Antibody Fv design against MoeB

The target is molybdopterin biosynthesis protein MoeB from Alienimonas, possibly a single domain of it.

Target sequence (its residues carry no prefix): MTPALVLLALVPMPAPPAADTPTPRGHTTAEPAQIAVWVNAGTATLVDVRETDEWEDGHLRAATLVPLSELGAKTNDPAWVADLKRRVPTDRPVYTHCKSGGRCVMAAEPLRELGYDVRPMKEGYVDLLAAGYERDEN

Starting Fv (heavy chain H: and light chain L:, each numbered sequentially): VH: QVQLVQSGAEVKKPGSSVKVSCKTSGGTFDDYDINWVRQAPGQGPEWMGRVIGDSGTTNYAQKFQGRITITADKSTSTAYMELSSLTSEDTAIYYCARAGLKSGDGSLDYWGQGTLVTVSS VL: QSVLTQPPSASGTPGQRVTISCSGSSSKVRLKFVNWYQHLPGTAPKLLMSSDFSRASGVPARFSGSKSGTSASLAISGLRSEDEADYYCASYEPRGFIDVFGGGTKLTVL

Computed backbone of the complex, before any changes:
Amino acid sequence: MTPALVLLALVPMPAPPAADTPTPRGHTTAEPAQIAVWVNAGTATLVDVRETDEWEDGHLRAATLVPLSELGAKTNDPAWVADLKRRVPTDRPVYTHCKSGGRCVMAAEPLRELGYDVRPMKEGYVDLLAAGYERDEN
Amino acid sequence: QVQLVQSGAEVKKPGSSVKVSCKTSGGTFDDYDINWVRQAPGQGPEWMGRVIGDSGTTNYAQKFQGRITITADKSTSTAYMELSSLTSEDTAIYYCARAGLKSGDGSLDYWGQGTLVTVSS
Amino acid sequence: QSVLTQPPSASGTPGQRVTISCSGSSSKVRLKFVNWYQHLPGTAPKLLMSSDFSRASGVPARFSGSKSGTSASLAISGLRSEDEADYYCASYEPRGFIDVFGGGTKLTVL
């Protein structure tokens, strides 16, 4: 029979490395364009940790909102945690972004304690737009 | 050149409020949270709360919930702490101190000079 | 009482090594991030050691930190008279973004 069937197994989905290589300040060294590839492939999740008013002023189409204030207040509420895990799967890396790269690092430990592999980005919302991430046009 | 400069000493009557200011310089205000820590005579320091410079959101110690309000004015790089319903047990030196958001460990790397608040009947 | 327990005092002679402990008040209190501060009366407190055991700028190498289980320690080797101060540990809990201080240790240098 034909060797053509073997070729269908040669293209695995692009995925983040199993281990992050962070800077001393805790930011991932992965490039924004590469992270976009993983998020679009569904092998990573992009999380915006800005507050709801910032999100409503404009947000990335690929991002899921998890406000830092909720991470500060609600991680002991099982219903909130269950909803978070429905929206942000635990089986893939989570790349966090904010306005300027500070809050996404602050968010990392609360999320890691919920079982997430968190990789904070140094690039903020404006930087990610400039890097070619799409704004949600809602 | 990082500096946190606090407002001057205050003498207050029981039942009143006090508002202490903390003007920061030598850094980018959005990169830090501003924390308030007090120390009463003969006591250890007591963390009261913080304001996140980037978003203006706050976290308060449970003991002060309902009596404390911490705010930030980005245009002047100044944080404020207001404590209401004062009693003599609130007599203390009040410090502001900053932590880098990117540090992730809450370390308070620079402190203000302190503001003595005396509550006396 | 404080969630963090420190001995209220410690003492030593010049050249000695002194260790100041910091522990949670129960086995359920974890010490996720512990920072150390030095406080000379009449001045502002200053950061001495951050949670990764890095010394703050200008802090001599004779100051070191360690952590084991629910306890943290600050060690001062080669004790000097200028080390006479109050020393505080603080524990930062990232769940809730809550900070707490120990009761402090007054170090006397003979």

All structures and binding outcomes described here are computational predictions, not experimental measurements.

Trial 1. L:R95I, in CDR-L3, makes the design more likely to bind, by the model. The arginine forms a salt bridge with E113 and a hydrogen bond with N76. Isoleucine gives up both and rests against P110 and E113, on a target helix. Elsewhere, H:I52 reaches R103, H:T57 reaches S69, and L:E93 no longer sits near the like charge of E113. A compact nonpolar side chain may suit the proline ring better than a long charged one, though the gain could also come from these wider adjustments. The swap enters the parent sequence, the best design so far and the basis for the next trial.

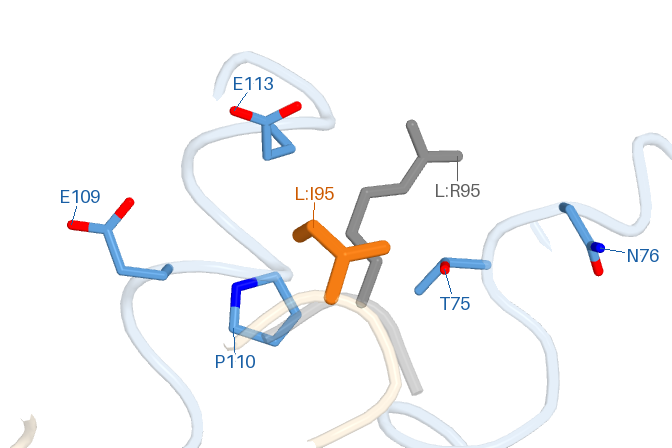
L:R95I is shown with the old side chain in gray, the new one in orange, and target residues including N76, P110 and E113 in blue. Only one of the repeated predictions is pictured each time, with dashes for its possible hydrogen bonds; a bond that most other predictions lack is treated as absent in the text.

Trial 2. L:K32V/L:Y92V is expected to hurt badly, and the model cannot place the variant reliably. In the parent, L:K32 of CDR-L1 pairs with E109, while L:Y92 of CDR-L3 only grazes M106. Valine cannot replace the lysine's charge, and removing the tyrosine ring may deprive the loop of support. Either could be responsible, and neither swap is kept.

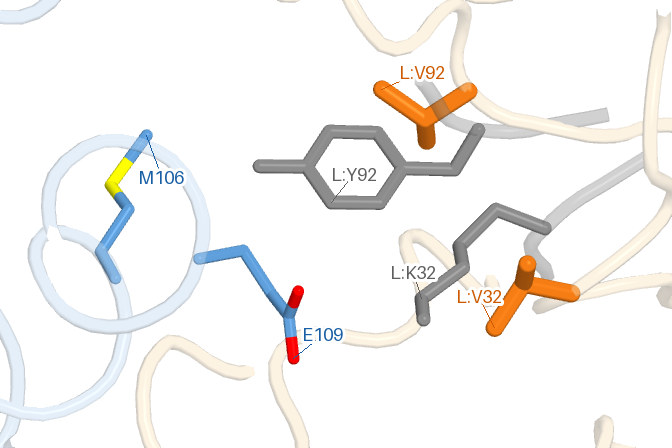
L:K32V/L:Y92V is laid onto the earlier design's pose, beside M106 and E109.

Trial 3. With H:K102F/L:F97Y, the design is far less likely to bind, by the model, and has no dependable pose. H:K102 of CDR-H3 lies along H27, G101 and G102 in the parent, and L:F97 of CDR-L3 sits among L68, G72, M106 and P110. One swap puts a rigid ring in place of a flexible, charged chain, and the other brings a hydroxyl into a largely nonpolar site. Their effects cannot be separated, and the parent stands.

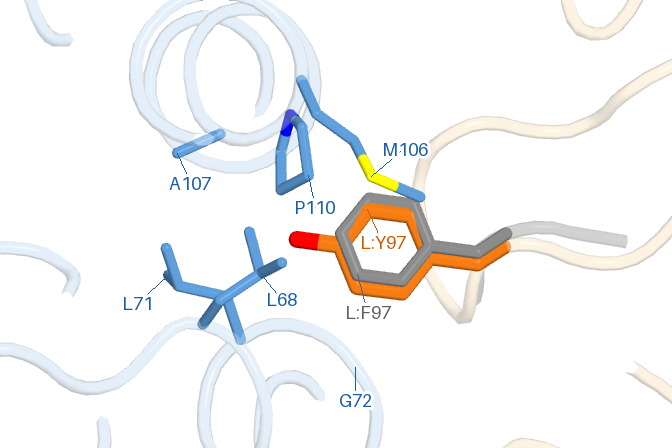
L:F97Y is shown with L68, L71, G72, M106, A107 and P110.

Trial 4. L:F97L alone is expected to hurt a great deal. Leucine still reaches L68, G72 and P110 but loses M106, and L:I95 loses its contact with P110. Because leucine is also hydrophobic, the result suggests that this site needs the size and flat shape of the phenyl ring as well as its nonpolar character. L:F97 stays.

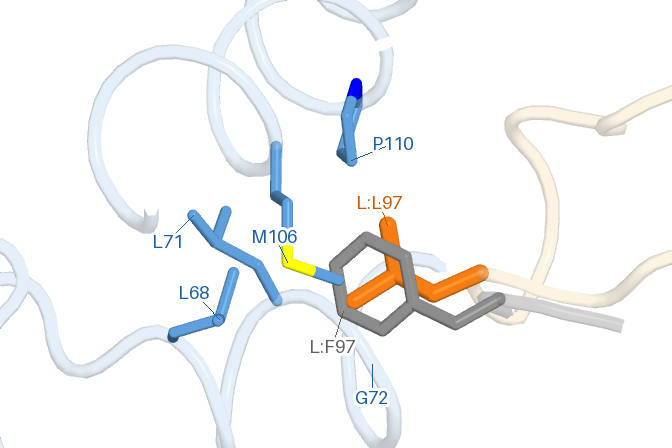
L:F97L is shown among L68, L71, G72, M106 and P110.

Trial 5. H:G104A, in CDR-H3, leaves the design less likely to bind, by the model. Glycine and alanine both just brush V105, but L:F33 loses its contact with E109. The added methyl group may nudge the loop in this parent, although the local contacts offer no clear explanation. The glycine is retained.

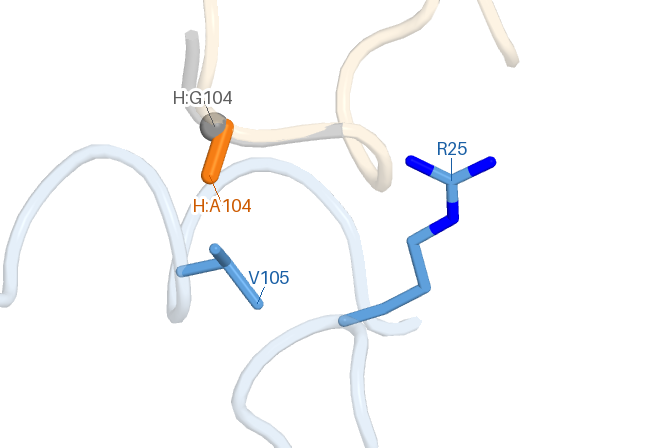
H:G104A is shown near R25 and V105.

Trial 6. H:I52L/H:G106K is expected to help. In CDR-H2, leucine lies against R103 and M106 just as isoleucine does. In CDR-H3, H:G106 has no lasting contact with the target, whereas the lysine reaches M106, presumably through the hydrocarbon part of its side chain. That added coverage of the methionine is a plausible source of the gain, but neither swap is tested alone. Both join the parent sequence.

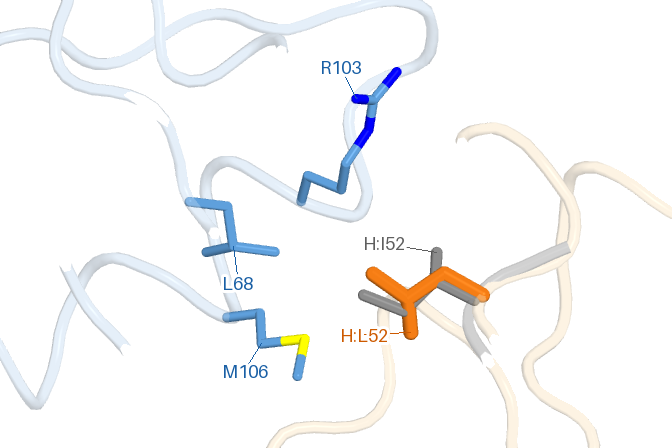
H:I52L is shown beside L68, R103 and M106.

Trial 7. The model rates H:S55K/L:F97P far less likely to bind and finds no convincing placement for it. H:S55 of CDR-H2 lies against R103, so a lysine there could bring two positive charges together. Proline at L:97 removes the ring that spans L68, L71, G72, M106 and P110, and it also constrains the backbone. Given trial 4, losing the ring could be enough, leaving the lysine's effect unknown. Both swaps are dropped.

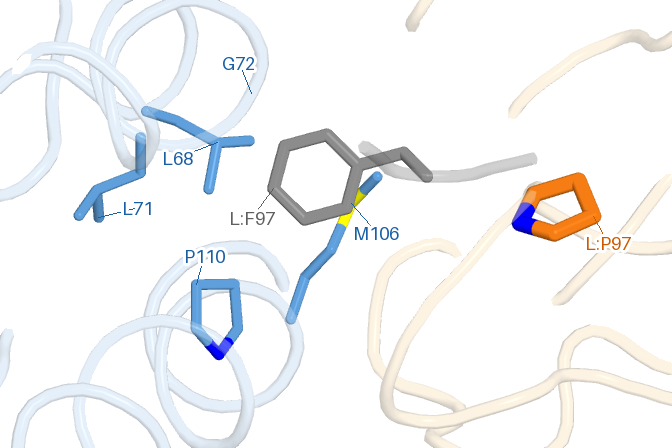
L:F97P is laid onto the earlier design's pose, among L68, L71, G72, M106 and P110.

Trial 8. H:L52Y/L:R30F is expected to hurt severely, again without a trustworthy pose. H:L52 fits against R103 and M106, where tyrosine may be too bulky. L:R30 of CDR-L1 forms a salt bridge with E113 in this parent, which phenylalanine cannot do. Crowding, the lost charge or both could account for the result, and the parent is unchanged.

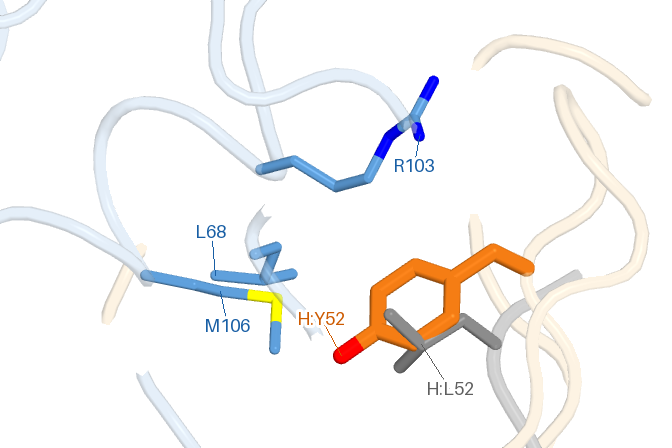
H:L52Y is shown with L68, R103 and M106.

Trial 9. H:G104A, now made in the parent carrying H:L52 and H:K106, is expected to make little difference. The glycine has no consistent target contact here, and alanine only skims R25. Alongside trial 5, this suggests that the cost of a methyl group depends on the surrounding sequence, and that it adds no useful contact in either setting. The parent keeps glycine.

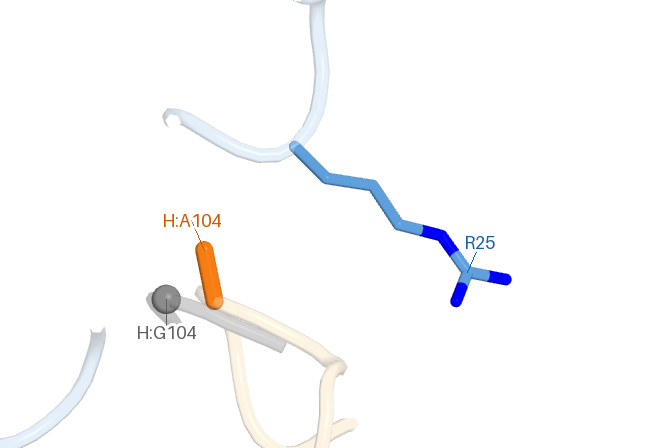
H:G104A is shown near R25.

Trial 10. H:L101E/H:K102N makes binding less likely, by the model. The glutamate keeps the leucine's contact with G102 and adds a hydrogen bond to S100. The asparagine hydrogen-bonds to H27 and touches R25, removing the lysine's like-charge approach to that arginine but also its contact with G101. Meanwhile, L:E93 comes close to E113 again. The new hydrogen bonds may not repay that repulsion and the cost of stripping water from polar groups at the glycine-rich target loop. Neither swap is carried forward.

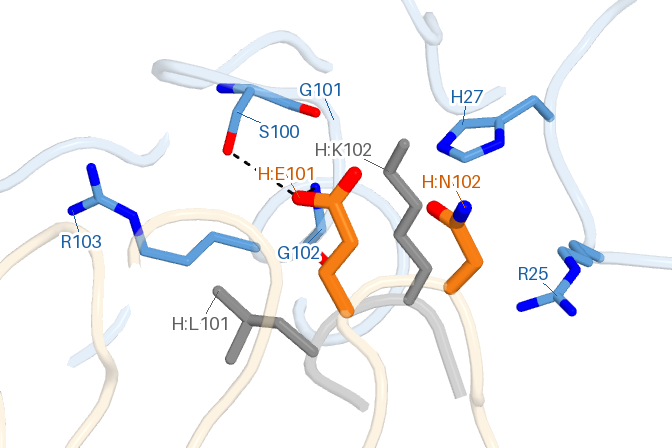
H:K102N and H:L101E are shown with R25, H27, S100, G101, G102 and R103.

Trial 11. For H:D30K/L:F97P, the model expects a large loss and settles on no reliable pose. H:D30 of CDR-H1 forms a salt bridge with K99, and lysine would turn that attraction into repulsion. The proline again removes the phenyl ring from its site between the target helices. Since L:F97P also appears in trial 7 with a similar outcome, this says little about H:D30 itself. The parent stays as it is.

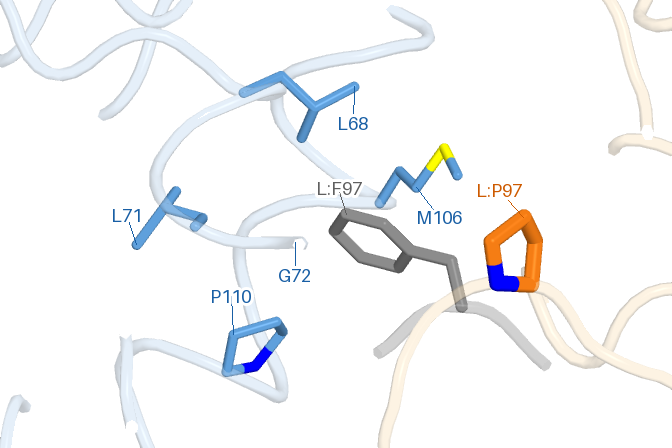
L:F97P is placed on the earlier design's pose, next to L68, L71, G72, M106 and P110.

Trial 12. H:T57W/L:F53N is more likely to bind, by the model. The threonine in CDR-H2 hardly reaches E51, but tryptophan hydrogen-bonds to it and lies against E51, L68, R103 and M106. An indole suits this mixed surface, offering a broad ring and an NH donor. Nearby, H:D54 gains a backbone hydrogen bond with K99 and a hydrogen bond to S100, and L:I95 extends to E109. In exchange, H:D30 loses its salt bridge with K99, H:L52 leaves M106, and H:D54 stops resting against R103. Neither residue at L:53, in CDR-L2, holds a target contact, so tryptophan is the likelier contributor, though it is not tested alone. Both swaps enter the parent sequence.

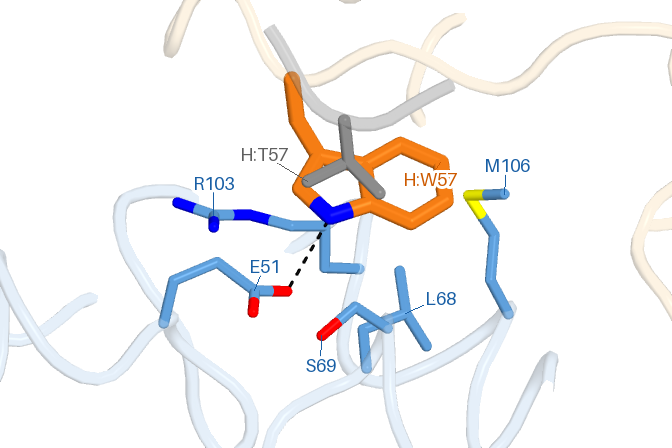
H:T57W is shown with E51, L68, S69, R103 and M106.

Trial 13. L:Y92R is expected to hurt greatly. The tyrosine makes only glancing contact with M106, while arginine forms a salt bridge with E109 and the pose shifts. H:D31 now pairs with R25, H:L52 returns to M106, and H:D54 bonds to the backbone of G102. However, H:D54 loses its backbone hydrogen bond with K99, and H:K102 leaves H27 and G101. The tyrosine may help hold the loops in their favored arrangement, which would also fit trial 2. It is retained.

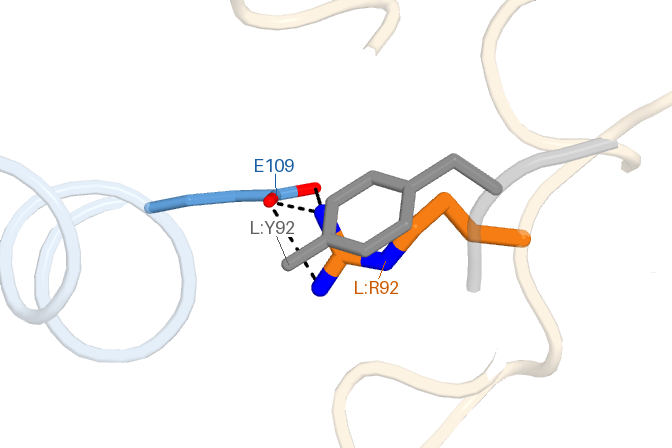
L:Y92R is shown near E109, with the old binder laid onto the new pose.

Trial 14. With H:S55D/L:P94T, the design is less likely to bind, by the model. Aspartate turns a marginal contact with R103 into a salt bridge. Threonine, in CDR-L3, keeps the proline's contact with E109 and adds a hydrogen bond to E113. Yet the pose shifts, gaining the same contacts elsewhere as in trial 13. H:D54 loses its backbone bond with K99, H:W57 no longer rests against E51, and H:K102 leaves H27. The new charge pair may pull the binder out of position, or the loop may miss the proline's stiffness. Neither swap is kept.

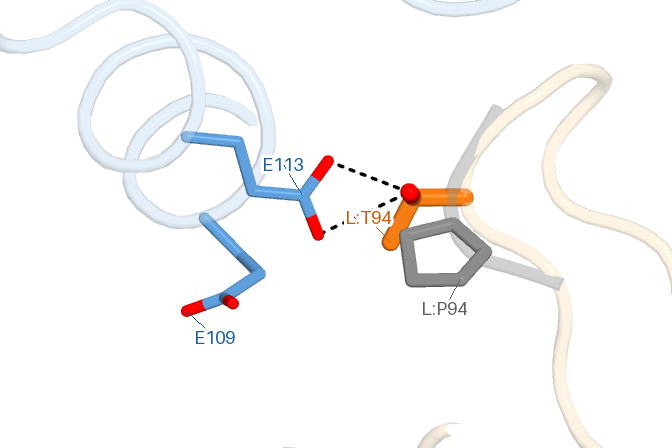
L:P94T is shown beside E109 and E113, with the old binder laid onto the new pose.

Trial 15. L:G96D/L:F97H is expected to hurt. The glycine lightly touches G72, and aspartate makes no stable contact. Histidine keeps L68 and M106 and hydrogen-bonds to the M106 backbone, but loses L71, G72 and P110. L:R30 also loses its salt bridge with E113, and L:I95 comes away from P110. A smaller, polar ring probably fills the site less well, although the aspartate may share the blame. The parent is retained.

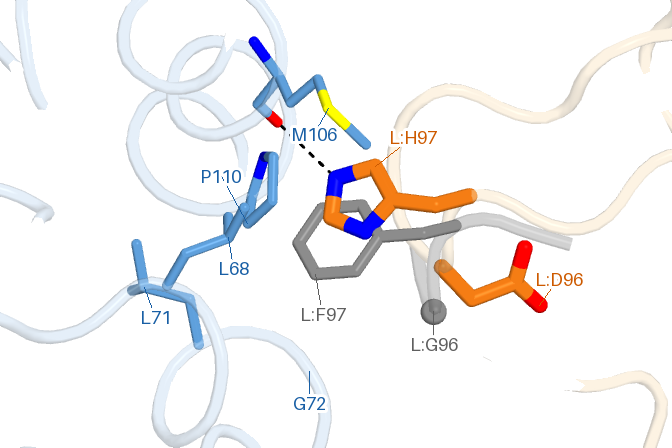
L:F97H and L:G96D are shown with L68, L71, G72, M106 and P110.

The best design is the parent from trial 12, carrying H:I52L/H:T57W/H:G106K/L:F53N/L:R95I. By the model, it is far more likely to bind than the starting Fv, and its interface is predicted with confidence.

Final sequence: VH: QVQLVQSGAEVKKPGSSVKVSCKTSGGTFDDYDINWVRQAPGQGPEWMGRVLGDSGWTNYAQKFQGRITITADKSTSTAYMELSSLTSEDTAIYYCARAGLKSGDKSLDYWGQGTLVTVSS VL: QSVLTQPPSASGTPGQRVTISCSGSSSKVRLKFVNWYQHLPGTAPKLLMSSDNSRASGVPARFSGSKSGTSASLAISGLRSEDEADYYCASYEPIGFIDVFGGGTKLTVL

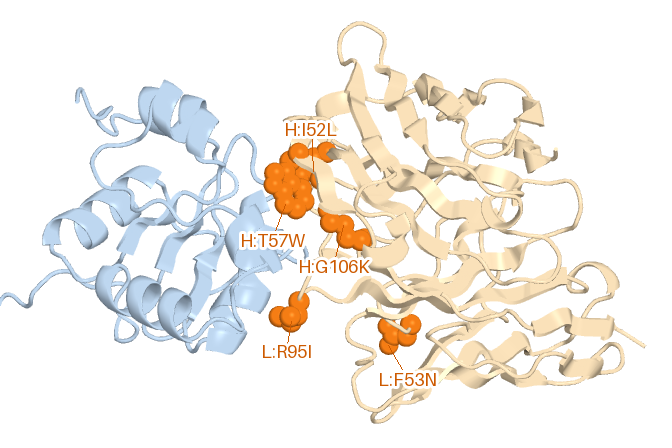
The whole final complex is shown with the target in pale blue, the binder in pale orange, and side chains that differ from the start as orange spheres.

The predictions favor a binder that covers the largely nonpolar surface formed by the target's L68, L71, G72, M106 and P110. Phenylalanine at L:97 is the best-supported requirement, since every variant replacing it fares worse, including the lone swap to leucine. Beside it, isoleucine is preferred to arginine at L:95, against P110. The best design also uses tryptophan at H:57 to span E51, L68, R103 and M106, leucine at H:52 against R103, and lysine at H:106 against M106, though each arrives with a second swap.

Around this core, the favored pose pairs positive side chains at L:30 and L:32 with E113 and E109, and places L:P94 against E109. H:D54 hydrogen-bonds with K99 and S100, while the long side chains of H:L101 and H:K102 lie over G102, G101 and H27. These positions are changed only in combination, or not at all, so their individual importance is less certain. Tyrosine is favored at L:92 despite its slight contact, and alanine offers no advantage over glycine at H:104.

The predictions argue against shrinking the L:97 ring or making it polar, and against adding salt bridges or hydrogen bonds at the expense of close packing or the established pose. Trials 10, 13, 14 and 15 each gain such bonds and are still less likely to bind, by the model.